The target is the FdxN element excision controlling factor protein from an unclassified Limnothrix.

Target sequence: MEKLATYRQYVKEVLNDFCEFRRNASIRPEARAIAVNPIFDEANDRYAVVIDGWTTKRRDYGLIMHIDIKSSSPEDAKIWVQYNGTEVEIVQQLLDLGVPKEDLVLGYHHPSIRSFTEFALG

Starting minibinder sequence: NNYPYSLLSKHKDNEKVVLRSSDSYKELVSTALKIFETLVELGDAGYVTFAVKNKKGEIVMIVSYDEKNGDIKETIEEFEKFLKQ

Predicted complex (target, then binder):
């Protein structure tokens, strides 16, 4: 399987697994009012998770995960972790699936900081 | 990996991530300090905390920005706060 196709599969798997986990963990009555929605723009390789709902007194809404895949060819693709506002270690999950560090970009870091990491520059 | 130390970062709301590993915790602290120099220039130093972790997963150093004094602070006492962010 080409790298781009593999990375699409991994990103969707990680995000869908999180959504399933979060929904199952929301068994408490107040938490059941909060939806966990994957929003996948596969044509442009933009993958997000949004929550929406209410706790007792508070609107609970927002983008909580965002991953892009950027590629110049099916064999030259990188996964950009743009945002992860959850306790789940998405970067480690992608590493465990076999994504090499040179294909993972910490997109929320300024490019000049990325050179101090073992991850890709961009 | 086989290295005894890892440098972790917590940037704003983003997940904690192991940025690199090394035989030397001092090298990892130095790396964190260099990153903070860039973050200070960008005005973002208050958004990041670094920790150095050993093989057992124990935090042996925390590097953060001290807003009160405008300086970078190195302390072990921030260990529980780092884990709860």
């Amino acid at each position: 399987m080409e790298k781009l196709a593999t990375y699409r599969q991994y990103v969707k798997e990680v995000l869908n697994d999180f959504c399933e986990f979060r929904r199952n963990a929301s068994i408490r009555p107040e938490a059941r009012a909060i939806a966990v929605n994957p929003i996948f723009d596969e044509a442009n390789d933009r993958y997000a998770v949004v929550i929406d709902g209410w706790t007792t007194k508070r609107r609970d809404y927002g983008l909580i995960m965002h991953i892009d895949i950027k590629s110049s060819s099916p064999e030259d693709a990188k996964i950009w972790v743009q945002y992860n506002g959850t306790e789940v270690e998405i970067v480690q999950q992608l590493l465990d699936l076999g994504v090499p560090k040179e294909d993972l970009v910490l997109g929320y870091h300024h490019p000049s900081i990325r050179s101090f990491t073992e991850f890709a520059l961009g | 990996n086989n290295y005894p130390y890892s440098l972790l970062s917590k940037h704003k709301d983003n997940e904690k991530v192991v940025l690199r590993s090394s035989d030397s915790y001092k090298e990892l602290v130095s790396t964190a300090l260099k990153i903070f120099e860039t973050l200070v220039e960008l005005g973002d130093a208050g958004y990041v905390t670094f920790a150095v972790k050993n093989k057992k997963g124990e935090i042996v150093m925390i590097v953060s920005y001290d807003e009160k004094n405008g300086d970078i602070k190195e302390t072990i006492e921030e260990f529980e706060k780092f884990l709860k962010q």

All structures and binding outcomes here are computed predictions, not measurements.

## Mutant 1: I35M

Ile35, in the binder's first helix, packs against the target's Ile113 and Phe116. Is I35M predicted to leave binding intact?

Result: Yes, and it greatly improves it. Met35 touches the same residues, while the binder's Ser9 and His11 gain hydrogen bonds to the target's His109 and Tyr108 backbone, respectively. Flexible methionine may let the helix settle better on this hydrophobic patch. This mutant becomes the incumbent, the design on which further mutations are made.

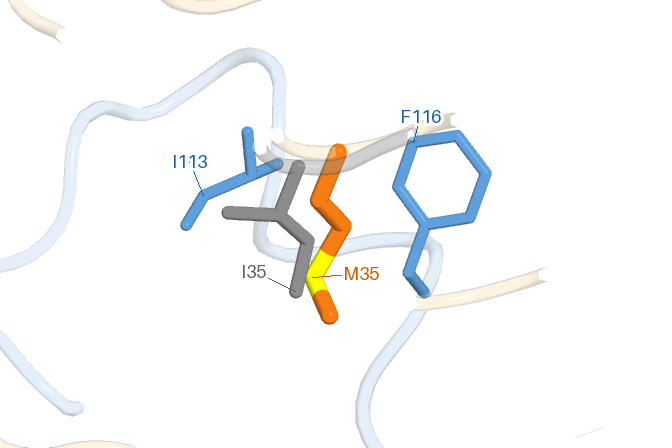
I35M beside the target's Ile113 and Phe116, with the old side chain gray, the new one orange and target residues blue. These views use one predicted model apiece and draw its polar contacts as dashes; only those that persist from model to model count as bonds in the text.

## Mutant 2: N14D+L39A

The binder's loop residue Asn14 lies against the target's Tyr83 and Tyr108 and hydrogen-bonds to the Asn84 backbone. Its helical Leu39 rests on the target's Ile113. Would N14D+L39A bind less well than the incumbent?

Result: Yes, far less well, by prediction. Asp14 keeps the contacts, but Ala39 hardly reaches Ile113, and the binder's second strand loses its hydrogen bonds to the target's Phe116 and Glu118. Lost hydrophobic bulk is a plausible cause, though the new charge may contribute.

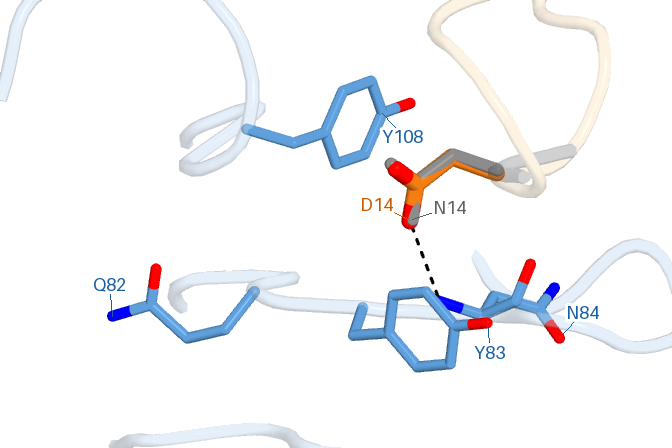
N14D near the target's Tyr83, Asn84 and Tyr108.

## Mutant 3: P4K+H11F

The binder's Pro4 sits in a loop with no lasting target contact. His11, on its first strand, touches the target's Tyr108 and His109 and hydrogen-bonds to the Tyr108 backbone. What is the expected outcome of P4K+H11F?

Result: Probably improved binding. Lys4 stays off the target, and Phe11 packs on both target rings. The hydrogen bonds from binder positions 9 and 11 disappear, along with some nearby packing, so a better aromatic fit may outweigh them. Both mutations join the incumbent.

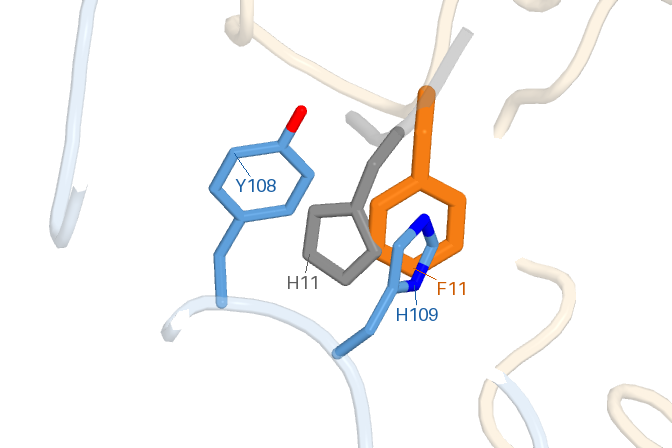
H11F beside the target's Tyr108 and His109.

## Mutant 4: K16R

The binder's loop residue Lys16 has no persistent contact with the target. Suppose K16R were present. Would this be a poorer binder?

Result: Yes, it is predicted to be poorer. Arg16 keeps the positive charge and likewise finds no stable partner, so the contacts leave the loss unexplained.

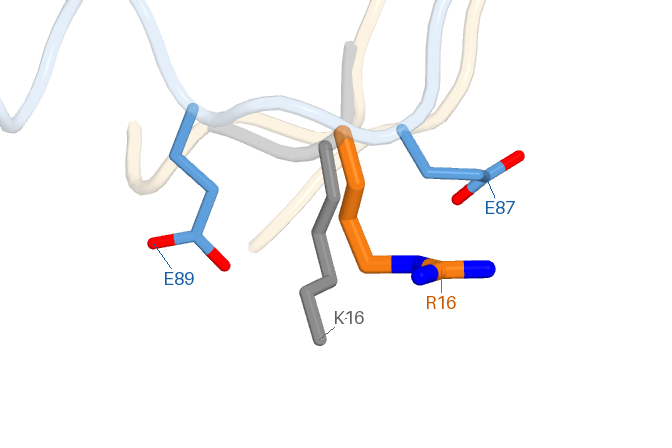
K16R near the target's Glu87 and Glu89.

## Mutant 5: F11M+K34R

The binder's Phe11 lies against the target's Tyr108 and His109, and its helical Lys34 against Phe116. For binding, is F11M+K34R an upgrade or a downgrade?

Result: A predicted downgrade. Arg34 still meets Phe116, but Met11 touches only His109. The binder's Asp13 loses its hydrogen bond to the target's Tyr83, and its Glu15 loses backbone pairing with Asn84. The missing ring may loosen this loop, although K34R could share the blame.

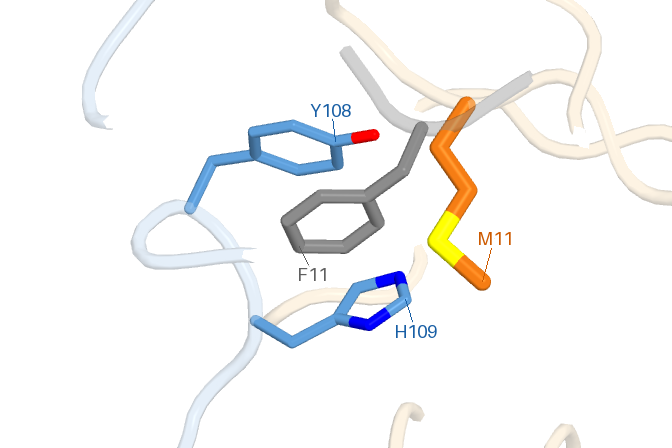
F11M beside the target's Tyr108 and His109.

## Mutant 6: F11S+L42S

The binder's Phe11 contacts the target's Tyr108 and His109, while Leu42 in its helix covers His110 and Ile113. How would binding shift with F11S+L42S?

Result: It would likely weaken sharply. Ser11 loses steady contact and Ser42 only grazes His110. The binder's loop trades its hydrogen bonds to the target's Tyr83 and Asn84 for backbone pairing between Asp13 and Asn84. Small polar side chains probably cannot replace the lost packing.

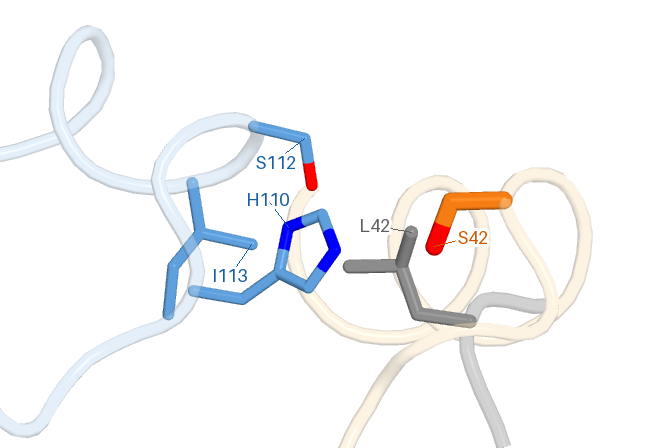
L42S near the target's His110, Ser112 and Ile113.

## Mutant 7: F11L

The ring of the binder's Phe11 meets both Tyr108 and His109 of the target. Does F11L leave binding intact?

Result: No, it impairs predicted binding. Leu11 retains His109 but loses Tyr108, and renewed packing of the binder's Asn14 on the target's Tyr83 does not compensate. Hydrophobicity alone seems insufficient here.

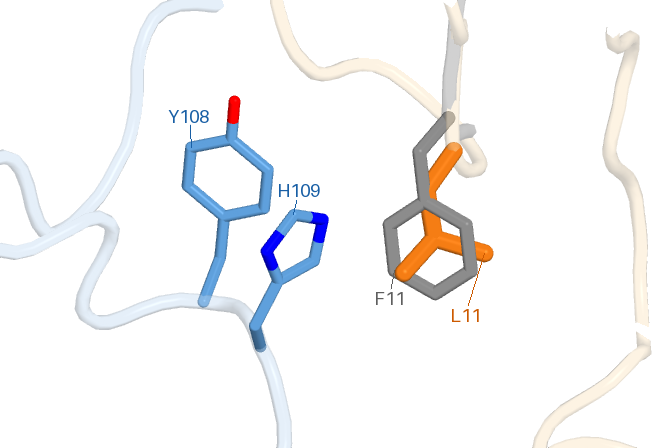
F11L beside the target's Tyr108 and His109.

## Mutant 8: F11I+E15V

The binder's Phe11 packs on the target's Tyr108 and His109. Its loop residue Glu15 hydrogen-bonds to the target's Asn84, including backbone to backbone, and to the Ile90 and Val91 backbone, also touching Glu89. Would F11I+E15V bind less well than the incumbent?

Result: Yes, it is expected to bind much less well. Ile11 keeps both partners, but Val15 merely touches Glu87 and Glu89, and the binder's Asp13 loses its bond to the target's Tyr83. Losing the ring, the loop's hydrogen bonds or both could be responsible.

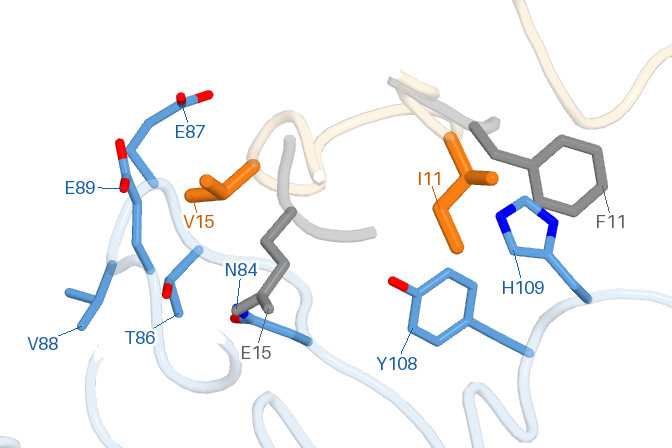
F11I+E15V with the target's Asn84, Glu87, Glu89, Tyr108 and His109.

## Mutant 9: V17F+L42Y

Val17, on the binder's second strand, nestles against the target's Val91 and Phe119. The binder's Leu42 contacts His110 and Ile113. What is the expected outcome of V17F+L42Y?

Result: Probably greatly diminished binding. The complex has no reliable modelled arrangement, so new contacts cannot be read. Either ring may be too bulky for its site.

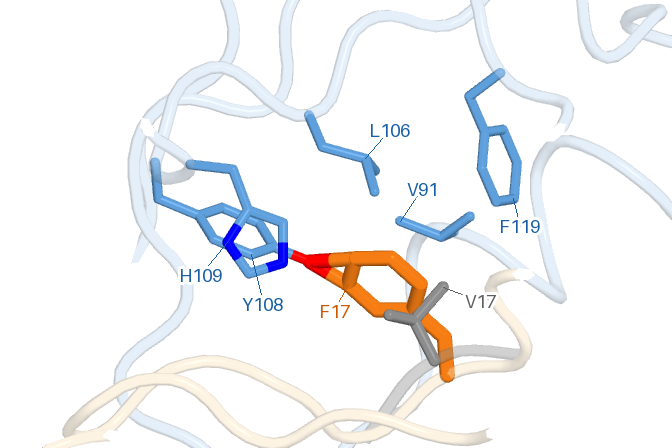
V17F near the target's Val91, Leu106 and Phe119.

## Mutant 10: N14Q+M35V

The binder's Asn14 bonds to the target's Asn84 backbone and touches Tyr108. In the incumbent, its Met35 packs only on Phe116. Suppose N14Q+M35V were present. Would this be a poorer binder?

Result: No, about as good as before, by prediction. Gln14 keeps its contacts and adds Tyr83, while Val35 touches Ile113 and Phe116. Both may be tolerated, or their effects may cancel. The incumbent stays.

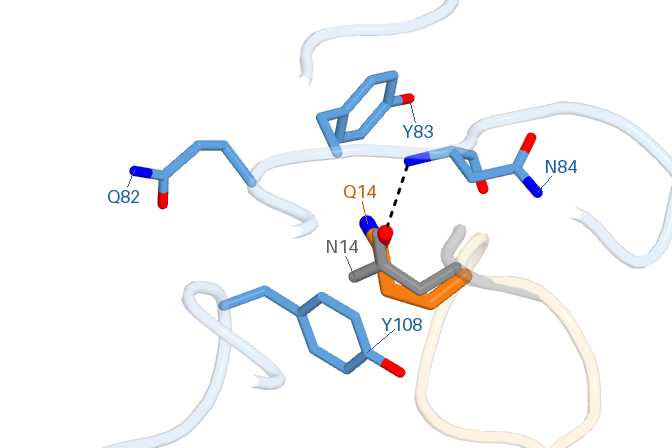
N14Q near the target's Tyr83, Asn84 and Tyr108.

## Mutant 11: M35L

The binder's Met35 leans on the target's Phe116. For binding, is M35L an upgrade or a downgrade?

Result: A large predicted downgrade. Leu35 touches both Ile113 and Phe116, so the contacts do not account for the drop. Exact side-chain shape may matter more here than hydrophobicity alone.

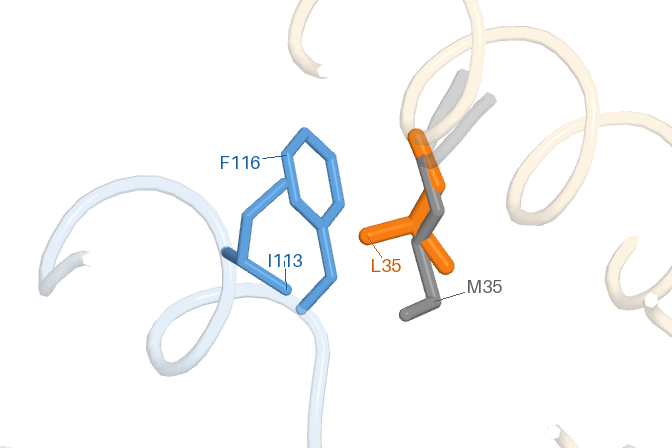
M35L beside the target's Ile113 and Phe116.

## Mutant 12: E15R+L19D

The binder's Glu15 hydrogen-bonds to the target's Asn84, Ile90 and Val91 and lies beside Glu89. Its second-strand Leu19 packs on Thr117 and pairs backbones with Glu118. How would binding shift with E15R+L19D?

Result: It would likely weaken greatly. No dependable bound structure emerges. Arginine may fit poorly where glutamate accepted hydrogen bonds, and Asp19 would put negative charge near the target's Glu118; the effects cannot be separated.

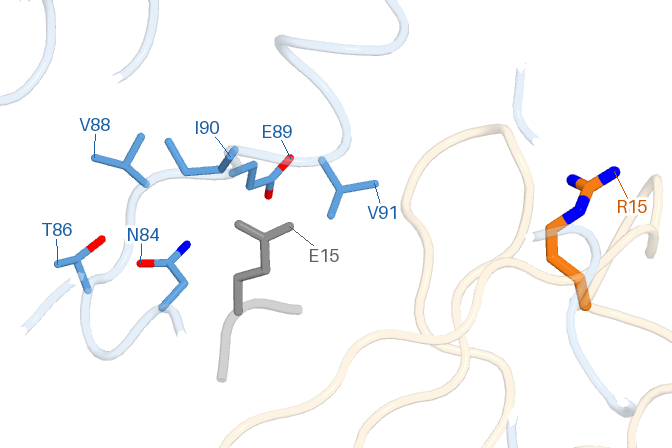
E15R, laid onto the earlier design's pose, near the target's Asn84, Glu89, Ile90 and Val91.

## Mutant 13: F11Y

The binder's Phe11 rests against the target's Tyr108 and His109. Does F11Y leave binding intact?

Result: No, it severely impairs predicted binding. Tyr11 keeps both partners, and the binder's Met35 regains the target's Ile113, so the contacts reveal no cause. The added hydroxyl may be crowded or lack a hydrogen-bonding partner.

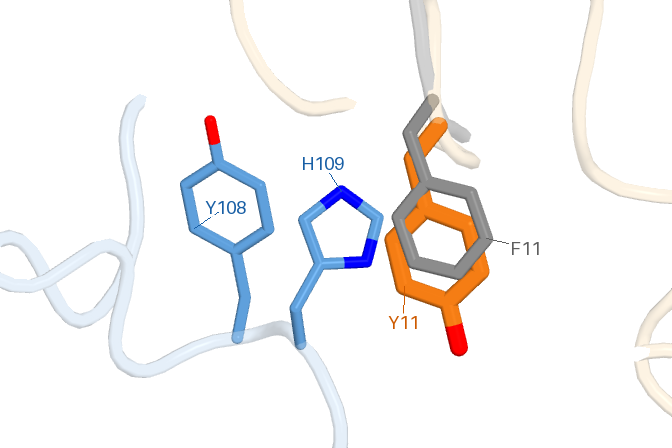
F11Y beside the target's Tyr108 and His109.

## Mutant 14: K16R+L39M

The binder's Lys16 has no steady partner, and its Leu39 sits on the target's Ile113. Would K16R+L39M bind less well than the incumbent?

Result: No, it is predicted to bind about as well. Arg16 now forms a salt bridge with the target's Glu89, and Met39 preserves the Ile113 contact. Since K16R alone did worse, L39M may offset its cost. Neither is carried forward.

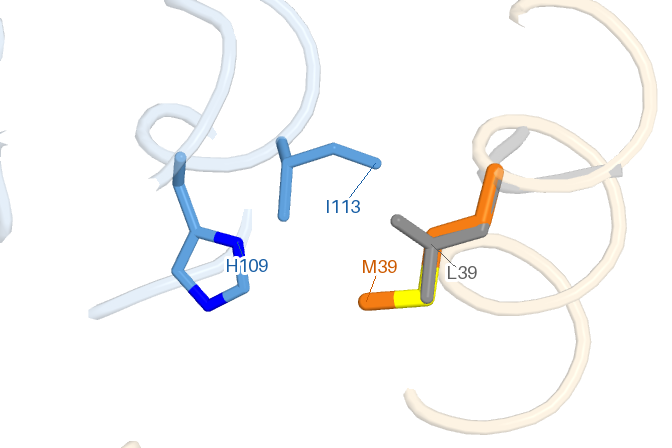
L39M near the target's His109 and Ile113.

## Mutant 15: F11H

The binder's Phe11, a histidine in the starting design, packs on the target's Tyr108 and His109. What is the expected outcome of F11H?

Result: Probably diminished binding. His11 touches the same residues, but its smaller, more polar ring presumably packs less well. Because Lys4 remains, this reversal supports crediting Phe11 in the earlier P4K+H11F gain.

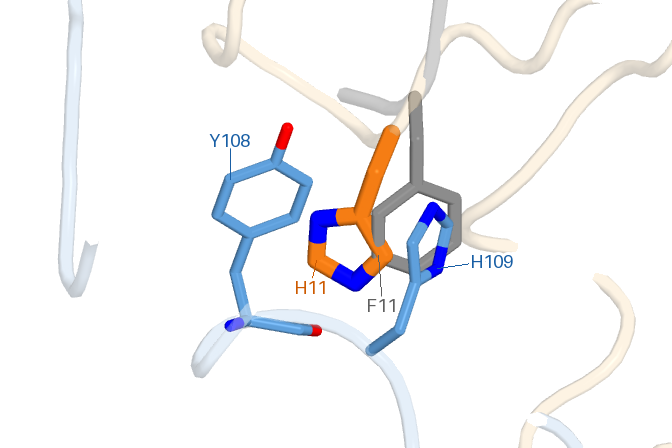
F11H beside the target's Tyr108 and His109.

## Mutant 16: M35Y+L39M

Along the binder's helix, Met35 meets the target's Phe116 and Leu39 meets Ile113. Suppose M35Y+L39M were present. Would this be a poorer binder?

Result: Yes, a far poorer one, by prediction. Tyr35 spreads over His109, Ile113 and Phe116 and hydrogen-bonds to His109, and the binder's Arg20 gains a bond to the target's Ser115 backbone. Met39, however, scarcely reaches Ile113. As L39M was tolerated alongside K16R, the bulky tyrosine is the likelier cause, perhaps by displacing the helix.

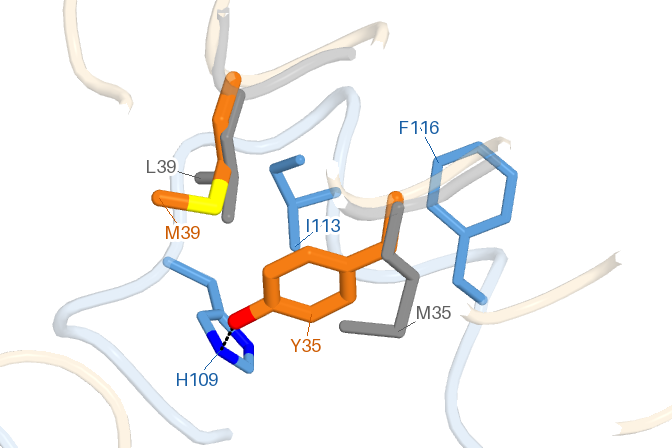
M35Y+L39M near the target's His109, Ile113 and Phe116.

## Mutant 17: E15A+V18E

The binder's Glu15 bonds to the target's Asn84 and the Ile90 and Val91 backbone, beside Glu89. Its second-strand Val18 only brushes Phe119. For binding, is E15A+V18E an upgrade or a downgrade?

Result: A predicted upgrade. Ala15 gives up the side-chain hydrogen bonds but touches Glu87 and, unlike Val15 earlier, keeps backbone pairing with Asn84. The binder's Lys16 now packs on the target's Glu89 and forms a salt bridge with it, while Glu18 remains peripheral. Removing a negative charge beside Glu89 may help, though neither mutation was tried alone. Both are kept.

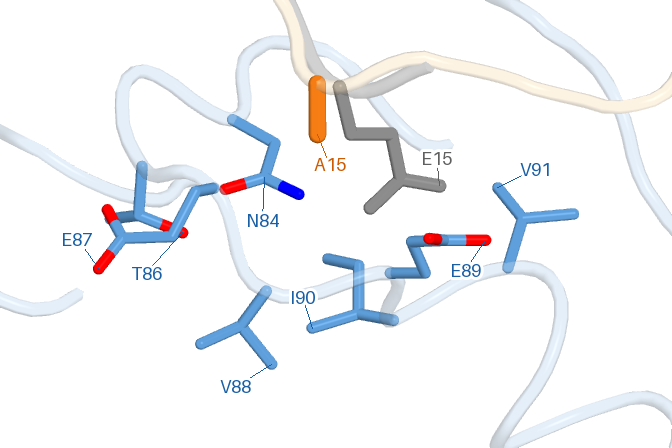
E15A near the target's Asn84, Glu87 and Glu89.

## What the target wants

The best design overall carries P4K+H11F+E15A+V18E+I35M. It is predicted to bind far better than the starting design, with a confidently modelled interface.

Final sequence: NNYKYSLLSKFKDNAKVELRSSDSYKELVSTALKMFETLVELGDAGYVTFAVKNKKGEIVMIVSYDEKNGDIKETIEEFEKFLKQ

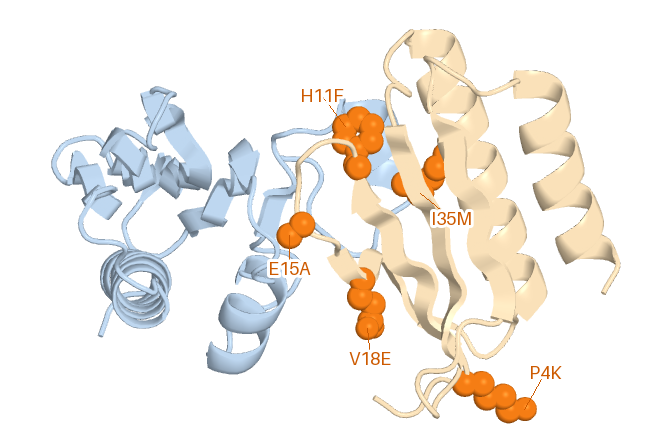
The final complex, with the target pale blue, the binder pale orange and side chains that differ from the start as orange spheres.

The predictions favor phenylalanine at binder position 11, against the target's Tyr108 and His109; aliphatic, small and more polar aromatic replacements all fared worse, alone or in combination. In the following loop, they favor keeping Asp13 bonded to the target's Tyr83, backbone pairing from position 15 to Asn84, and Lys16 within reach of Glu89. A small residue at 15 suits this, at least alongside Glu18.

On the binder's second strand, the favored designs keep compact Val17 against the target's Val91 and Phe119, hydrophobic Leu19 against Thr117, and hydrogen bonds from positions 19 to 21 to Phe116 and Glu118.

Along the binder's helix, Thr31, Lys34 and Met35 cover the target's Phe116, while Thr38, Leu39 and Leu42 cover Ile113, with Leu42 also reaching His110. The predictions favor methionine at 35, with valine tolerated alongside Gln14, and medium-sized hydrophobic side chains at 39 and 42. They argue against leucine at 35 and, on evidence from paired mutations, against shrinking 39 or 42, placing aspartate at 19, or adding bulky rings at 17, 35 or 42.